Mutating a nanobody against an HPt domain-containing protein

The target was an HPt domain-containing protein from Mucispirillum, possibly just one domain of it: MKVDMETLAKSTGISNIEQLKGFVNDFFTICSKDLARIPQVIEKGDNEALIRHSHNIYGAAYRLRLEDIKQAAACLVRAANNMETEKYDKLYDELAEVFTTSSLDYKETA

The starting binder was a nanobody, numbered here sequentially rather than by an antibody scheme: QVQLVETGGGLVQPGGSLRLSCTASGFALSRYIVTWYRQAPGKQRELVAVIVPIDNITNYTDSVRGRFTISRDNTKNMVYLQMNSLKPEDTAVYYCNVPGIGSWGQGTQVTVSS

A model of the two together, with the target as the first chain:
């Protein structure tokens, strides 16, 4: 997704652009750690950790109105809550793709 | 067309070292998460290491932590897996993968035997 500061300022109600940039930088750095751990927790069958990591990404994306990342994370959270283990790899792939492309596009324009 | 290629496998004695390379044609690895997996005969494919493009954040499966290092060289469009202190249980075909790309290469065979 495109991470446009003017659009995010309107949707979040955060008028201080430097503060908003700080929150977005923190989001990508902190949630990248969650994203890096998810393949291991899926492999180990640690479903509680899967819910925790995916929900952290979901909650942070929700607060910043990063809608495409929020939706991809929500799909993984829902699948984990329902123990739909056959969907985990595909939903992780979708989350990883939207997260990674959004973070790189943001860094290029910031 | 998108293709991942693994190289650098071989036969090595216990305690030895190898460096595997992953390269891509058709896209820049620098923009993506890259994961190394391995598969021994008769076993399921298992995670080895992950590298995320932001700040080169990494994660490893417990059995290789401290012995293997994943790294990235964006100028060469390559990701590496440095494998030190190799053990017989590390014997497998090693694959690199990019989440969301959907295809796997042929892999590279690593054999650790005395």
């Amino acid at each position: 997704m495109k991470v446009d500061m003017e659009t995010l300022a309107k949707s979040t109600g955060i008028s201080n652009i430097e503060q908003l940039k700080g929150f977005v930088n923190d989001f990508f750095t902190i949630c990248s750690k969650d994203l890096a751990r998810i393949p291991q927790v899926i492999e180990k069958g640690d479903n509680e950790a899967l819910i925790r990591h995916s929900h952290n990404i979901y909650g942070a994306a929700y607060r910043l109105r990063l809608e495409d990342i929020k939706q991809a994370a929500a799909c993984l959270v829902r699948a984990a809550n329902n123990m739909e283990t056959e969907k985990y790899d595909k939903l992780y792939d979708e989350l990883a793709e939207v997260f990674t492309t959004s973070s790189l596009d943001y860094k290029e324009t910031a | 067309q998108v293709q991942l290629v693994e190289t650098g496998g071989g036969l090595v004695q216990p305690g030895g070292s190898l460096r595997l390379s992953c390269t891509a044609s058709g896209f820049a690895l620098s923009r993506y998460i890259v994961t190394w997996y391995r598969q021994a005969p008769g076993k399921q494919r298992e995670l080895v290491a992950v590298i995320v493009p932001i700040d080169n954040i990494t994660n490893y499966t417990d059995s290789v932590r401290g012995r293997f290092t994943i790294s990235r060289d964006n100028t060469k469009n390559m990701v590496y897996l440095q494998m030190n202190s190799l053990k017989p249980e590390d014997t497998a075909v090693y694959y690199c993968n990019v989440p969301g790309i959907g295809s796997w290469g042929q892999g590279t065979q690593v054999t650790v035997s005395s």

The site was a helical surface spanning parts of the target's Asn25 to Glu43 and Tyr92 to Glu108, with nonpolar residues such as Leu35, Ala36 and Leu104 among polar and charged ones. The nanobody met it with all three CDR loops and some framework. All structures and outcomes here were computed, and none was tested experimentally. Each round made one mutation in the template, the best binder so far.

The first round put alanine in place of Ile54, in CDR2, and sharply loosened predicted binding. Isoleucine had rested against the target's Ser103, while the variant had no reliable pose. This template may have needed the larger side chain to stay seated, and it kept Ile54.

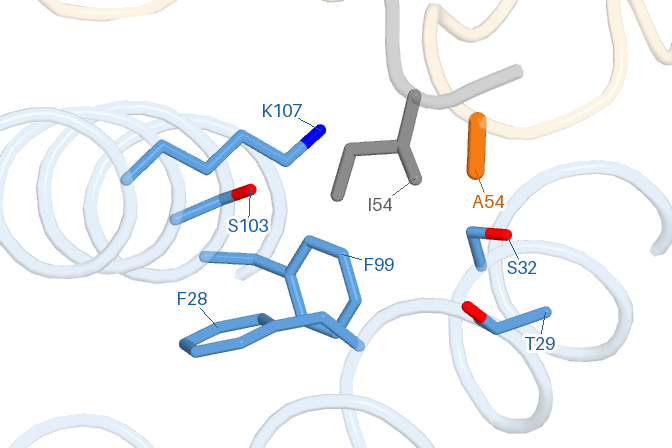
Alanine in place of Ile54 near the target's Phe28, Ser32 and Ser103, with the old side chain gray, the new one orange and target residues blue. The close-ups each come from a single predicted structure, whose polar contacts are dashed; a bond that most other predictions lack is treated as absent in the text.

For aspartate in place of Arg31, in CDR1, the prediction was a large loss. Arginine had lain against the target's Leu104 and formed salt bridges with Asp105 and Glu108. No dependable pose emerged, plausibly because a short acid would be repelled by those carboxylates. Arg31 stayed.

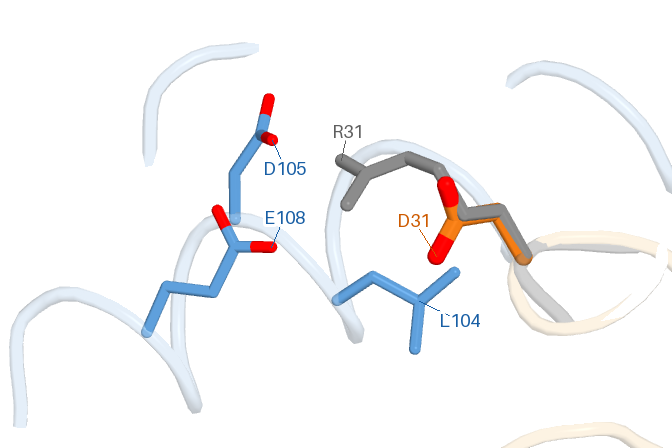
Aspartate in place of Arg31, laid onto the template's pose, with the target's Leu104, Asp105 and Glu108.

With serine in place of Gly100, in CDR3, predicted affinity was compromised. Glycine had only grazed the target's Asp93 and Glu97, and the variant's placement was uncertain. Such faint contacts explained little, though the loop may have needed glycine's backbone freedom. The mutation was dropped.

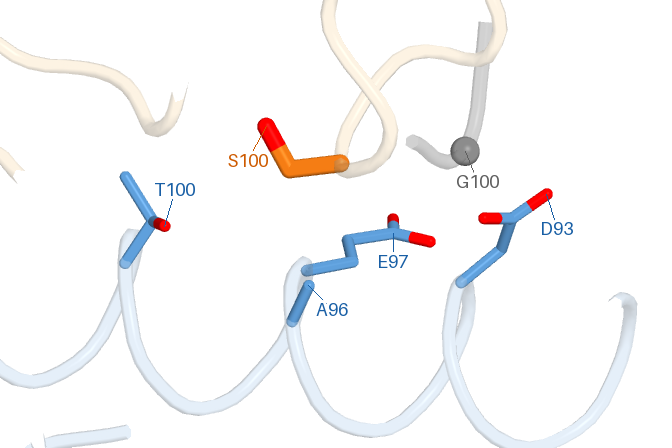
Serine in place of Gly100, with the target's Asp93, Ala96, Glu97 and Thr100.

When threonine went in place of Val52, in CDR2, modelled affinity fell steeply. Valine had packed against the target's Ala36, and the variant could not be placed with confidence. Threonine has nearly the same shape but trades a methyl for a hydroxyl, which probably suited that nonpolar contact poorly. Valine remained.

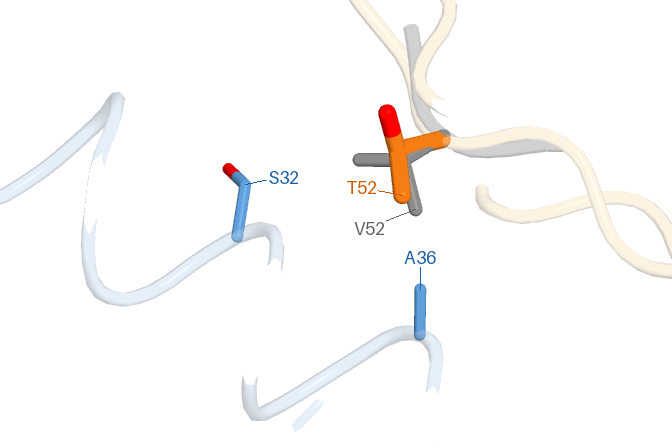
Threonine in place of Val52, laid onto the template's pose, with the target's Ser32 and Ala36.

The computed verdict on lysine in place of Pro53 was much worse. This CDR2 proline had sat against the target's Thr100, and lysine left the pose unresolved. Replacing a rigid ring with a long, charged chain may have disturbed both the loop and its packing, so proline was retained.

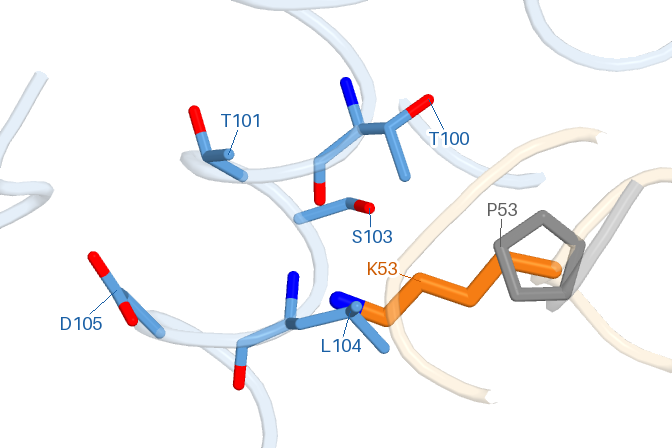
Lysine in place of Pro53, laid onto the template's pose, with the target's Thr100, Ser103 and Leu104.

Built into the template, lysine in place of Arg31 loosened predicted binding. The charge facing the target's Asp105 and Glu108 was conserved, yet no trustworthy pose resulted. Charge alone seemed insufficient, perhaps because arginine reaches farther and has a flat guanidinium group that can pack near the target's Leu104. Lysine was rejected.

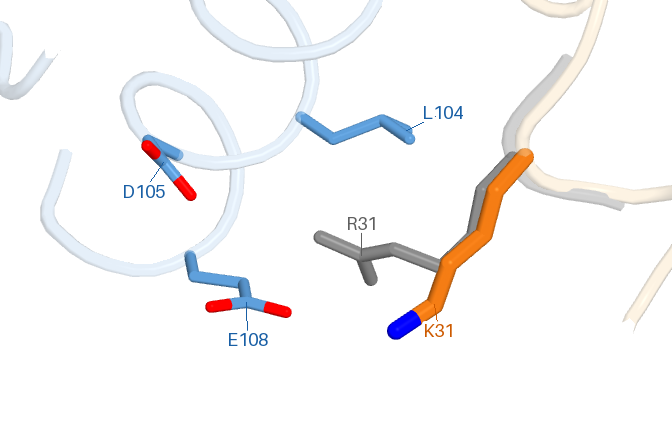
Lysine in place of Arg31, with the target's Leu104, Asp105 and Glu108.

The prediction for glutamate in place of Asp55, in CDR2, was essentially no change. Aspartate had just brushed the target's Thr29 and Lys107, whereas the longer glutamate made a hydrogen bond to Thr29. A polar bond competing with water often brings little net benefit, as may have happened here. The template kept aspartate.

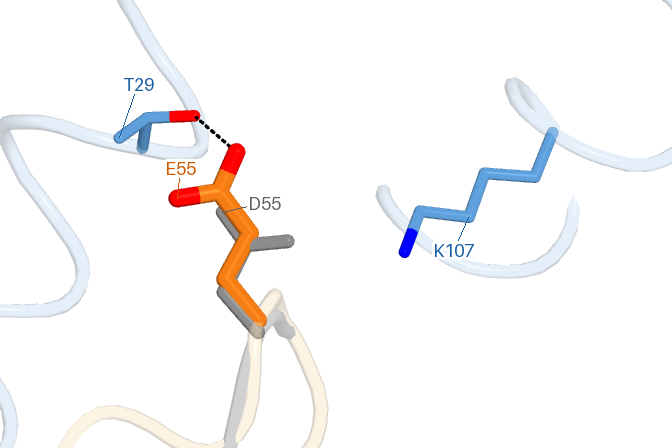
Glutamate in place of Asp55, with the target's Thr29 and Lys107.

Predicted affinity with tyrosine in place of Asp55 was reduced. Aspartate's light touch on the target's Thr29 and Lys107 gave way to an uncertain pose. The contacts offered no clear explanation, and tyrosine was not carried forward.

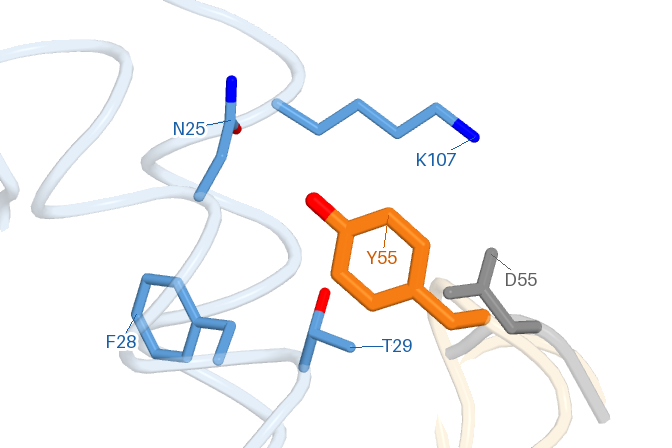
Tyrosine in place of Asp55, with the target's Asn25, Phe28, Thr29 and Lys107.

Where asparagine stood in place of Arg31, computed affinity slipped, and no convincing pose was found. A short, neutral amide cannot form salt bridges with the target's Asp105 and Glu108, and would probably cover less of Leu104. The template was unchanged.

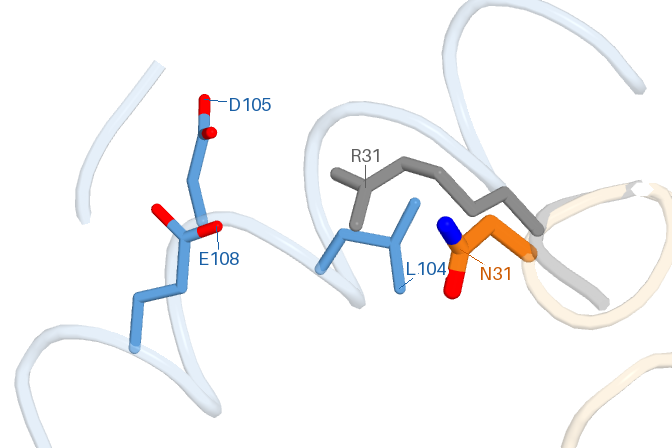
Asparagine in place of Arg31, with the target's Leu104, Asp105 and Glu108.

In a word, alanine in place of Pro99, in CDR3, was predicted to be better. Proline had packed against the target's Tyr92 and Asp93, while alanine only skimmed these and Ala96. In CDR2, Ile54 now reached the target's Phe99 and Ile57 its Thr29, though the framework's Asp62 lost a salt bridge to the target's Lys44. Removing the ring may have let the whole nanobody settle differently. This variant became the template.

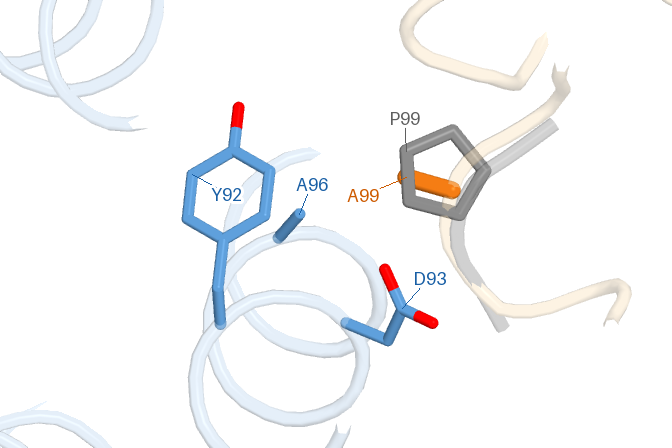
Alanine in place of Pro99, with the target's Tyr92, Asp93 and Ala96.

Introduced into that template, phenylalanine in place of Arg31 greatly weakened predicted binding. Arginine had held its salt bridges and its contact with the target's Leu104, along with a backbone hydrogen bond to the target's Thr100. Phenylalanine gave no reliable pose, suggesting that nonpolar bulk was no substitute beside an acidic patch. It was discarded.

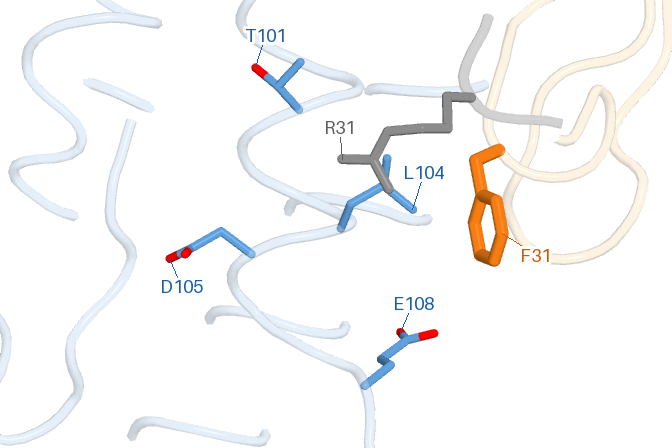
Phenylalanine in place of Arg31, with the target's Thr101, Leu104, Asp105 and Glu108.

For tryptophan in place of Asp55, the prediction was a large gain. Aspartate, which in this template hydrogen-bonded to the target's Thr29, gave way to an indole lying against Phe28, Thr29, Ser103, Tyr106 and Lys107. The binder's Val52 gained contact with the target's Ser32 and Leu35, Ile54 moved from the target's Phe99 to Leu104, and Ile57 left Thr29.

The broad ring probably helped by bridging both stretches of the site. Tyrosine's result warned against crediting any aromatic ring, although it had been tried before Ala99 was present. Trp55 joined Ala99 in the template.

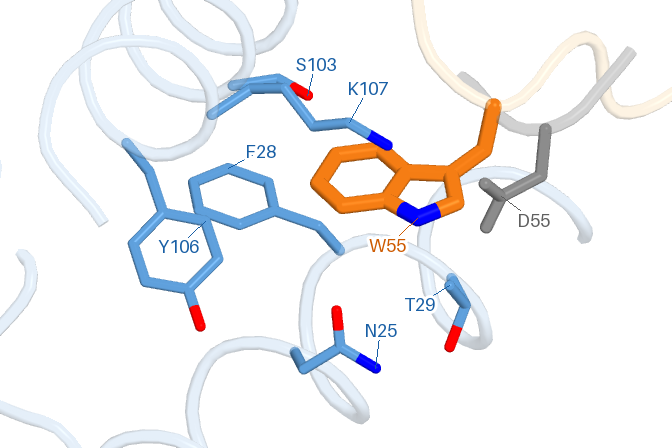
Tryptophan in place of Asp55, with the target's Phe28, Thr29, Ser103, Tyr106 and Lys107.

With serine in place of Thr58, in CDR2, modelled affinity was badly compromised. Threonine had hardly touched the target's Ala36, and serine made no consistent contact. The binder's Trp55 gained a hydrogen bond to the target's Ser103, while Val52 lost the target's Leu35. These small shifts did not explain so large a drop, though threonine's branching may have supported the loop. Thr58 stayed.

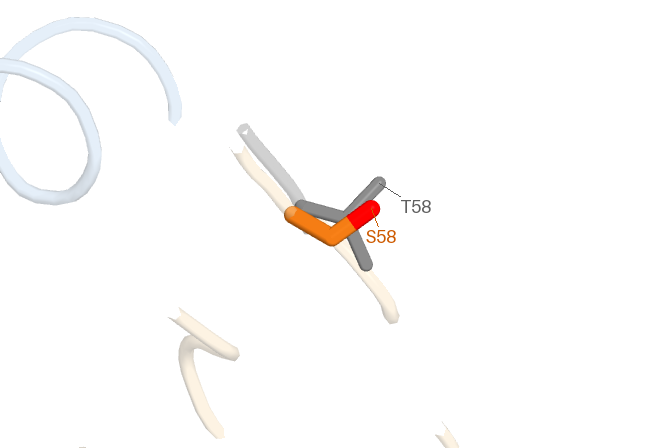
Serine in place of Thr58, with no target residue close enough to draw.

When glutamine went in place of Asn59, in CDR2, predicted affinity fell sharply. Both amides packed against the target's Ala36 and Arg37, but glutamine lacked asparagine's hydrogen bond to Gln40. The binder's Thr61 bonded to Gln40 instead, and Val52 again lost the target's Leu35. The extra methylene may have spoiled a close fit, and asparagine was kept.

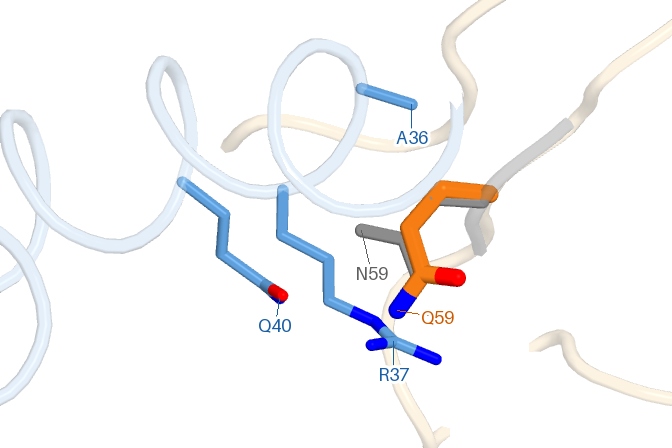
Glutamine in place of Asn59, with the target's Ala36, Arg37 and Gln40.

Tried on the current template, aspartate in place of Arg31 was predicted to be much worse. Arginine no longer showed its salt bridges here, but still packed against the target's Leu104 and made the backbone bond to Thr100. The variant had no dependable pose, perhaps because aspartate shortened that reach and brought negative charge near an acidic surface. It was set aside.

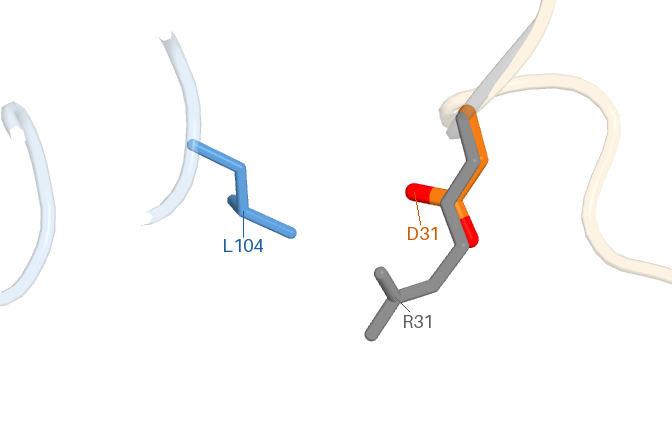
Aspartate in place of Arg31, laid onto the template's pose, with the target's Leu104.

Placed in this same template, alanine in place of Ile54 tightened predicted binding. Like isoleucine, it packed against the target's Ser103, Leu104 and Lys107, but it added backbone hydrogen bonds to Ser103 and Lys107. The binder's Pro53 also gained a backbone bond to Ser103, and Thr61 bonded to the target's Gln40. Arg31 lost its bond to the target's Thr100, Asn59 its bond to Gln40, and Val52 its contact with Leu35.

This mutation had been very costly in the starting design. With Ala99 and Trp55 present, the loop may have been anchored well enough for a smaller side chain to let its backbone approach the helix. Ala54 entered the template.

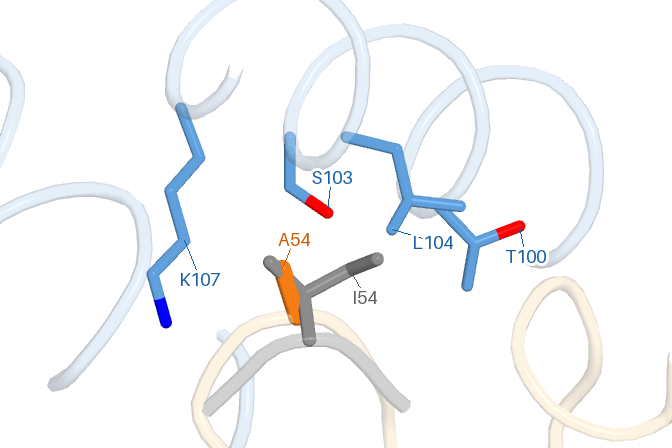
Alanine in place of Ile54, with the target's Thr100, Ser103, Leu104 and Lys107.

The prediction for proline in place of Val52 was a large loss. Valine had packed against the target's Ser32 and Ala36, and the variant's pose was unresolved. Proline is nonpolar too, but its ring restricts the backbone and may have distorted the loop just before Pro53. Valine was retained.

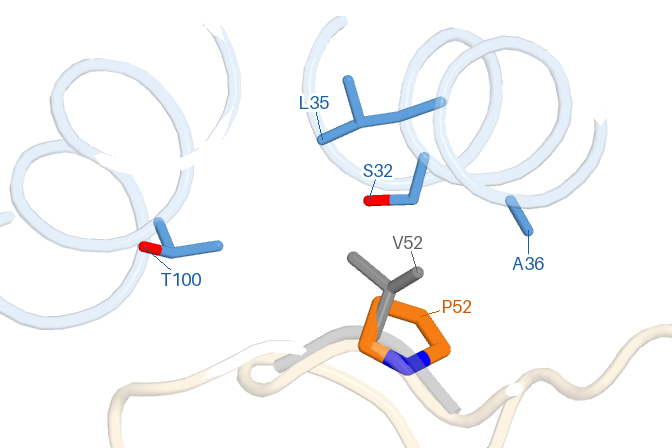
Proline in place of Val52, laid onto the template's pose, with the target's Ser32, Leu35, Ala36 and Thr100.

With glutamate in place of Arg31, predicted affinity was severely reduced. Arginine's remaining contact had been with the target's Leu104, and glutamate yielded no credible pose. Its extra length over aspartate did not help, consistent with repulsion from the target's nearby Asp105 and Glu108. Arg31 stayed.

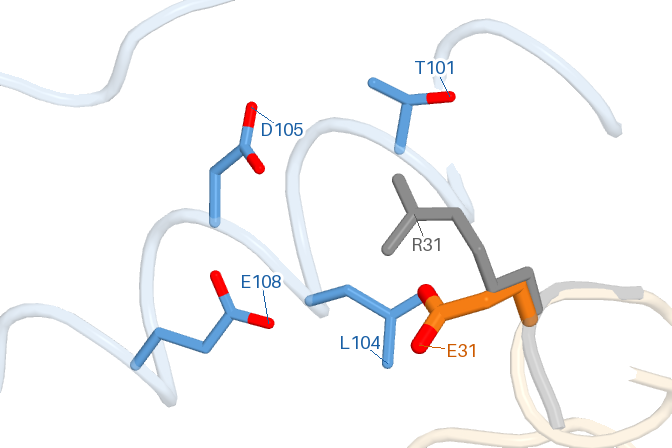
Glutamate in place of Arg31, laid onto the template's pose, with the target's Thr101, Leu104, Asp105 and Glu108.

The best design overall carried Ala54, Trp55 and Ala99. It was predicted to bind far better than the start, with a confidently modelled interface: QVQLVETGGGLVQPGGSLRLSCTASGFALSRYIVTWYRQAPGKQRELVAVIVPAWNITNYTDSVRGRFTISRDNTKNMVYLQMNSLKPEDTAVYYCNVAGIGSWGQGTQVTVSS

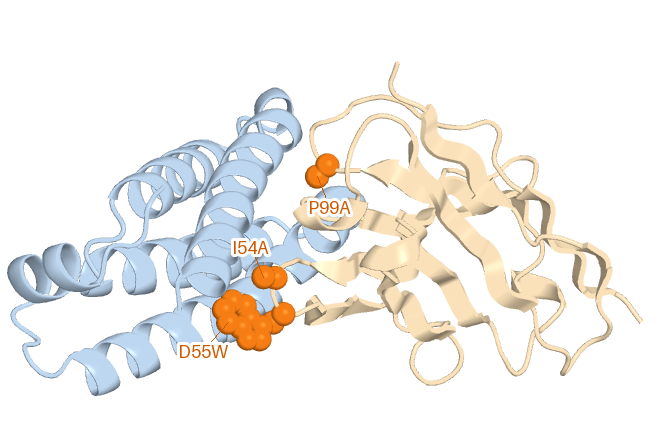
The whole final complex, with the target pale blue, the binder pale orange and side chains differing from the start as orange spheres.

For this target, the predictions favored an interface carried mainly by CDR2. They preferred tryptophan at binder position 55, against the target's Phe28, Thr29, Tyr106 and Lys107, and alanine over proline at 99. Only with those in place did they favor a small residue at 54, whose backbone could bond to the target's Ser103 and Lys107. They also favored keeping nonpolar Val52 against the target's Ser32 and Ala36, rigid Pro53 against Thr100 and Leu104, and the short amide of Asn59 against Ala36 and Arg37. Outside CDR2, Arg31 by the target's Leu104 outperformed every replacement tried. The binder's Ile33, Leu47, Val50, Ile57 and Thr61 also made contact but were never varied.

The predictions argued against acids or phenylalanine at binder position 31 and, less strongly, lysine or asparagine. They also disfavored threonine or proline at 52, lysine at 53, tyrosine at 55 in the starting design, glutamine at 59, and serine at 58 or 100, where the original residues seemed to matter despite scarcely touching the target.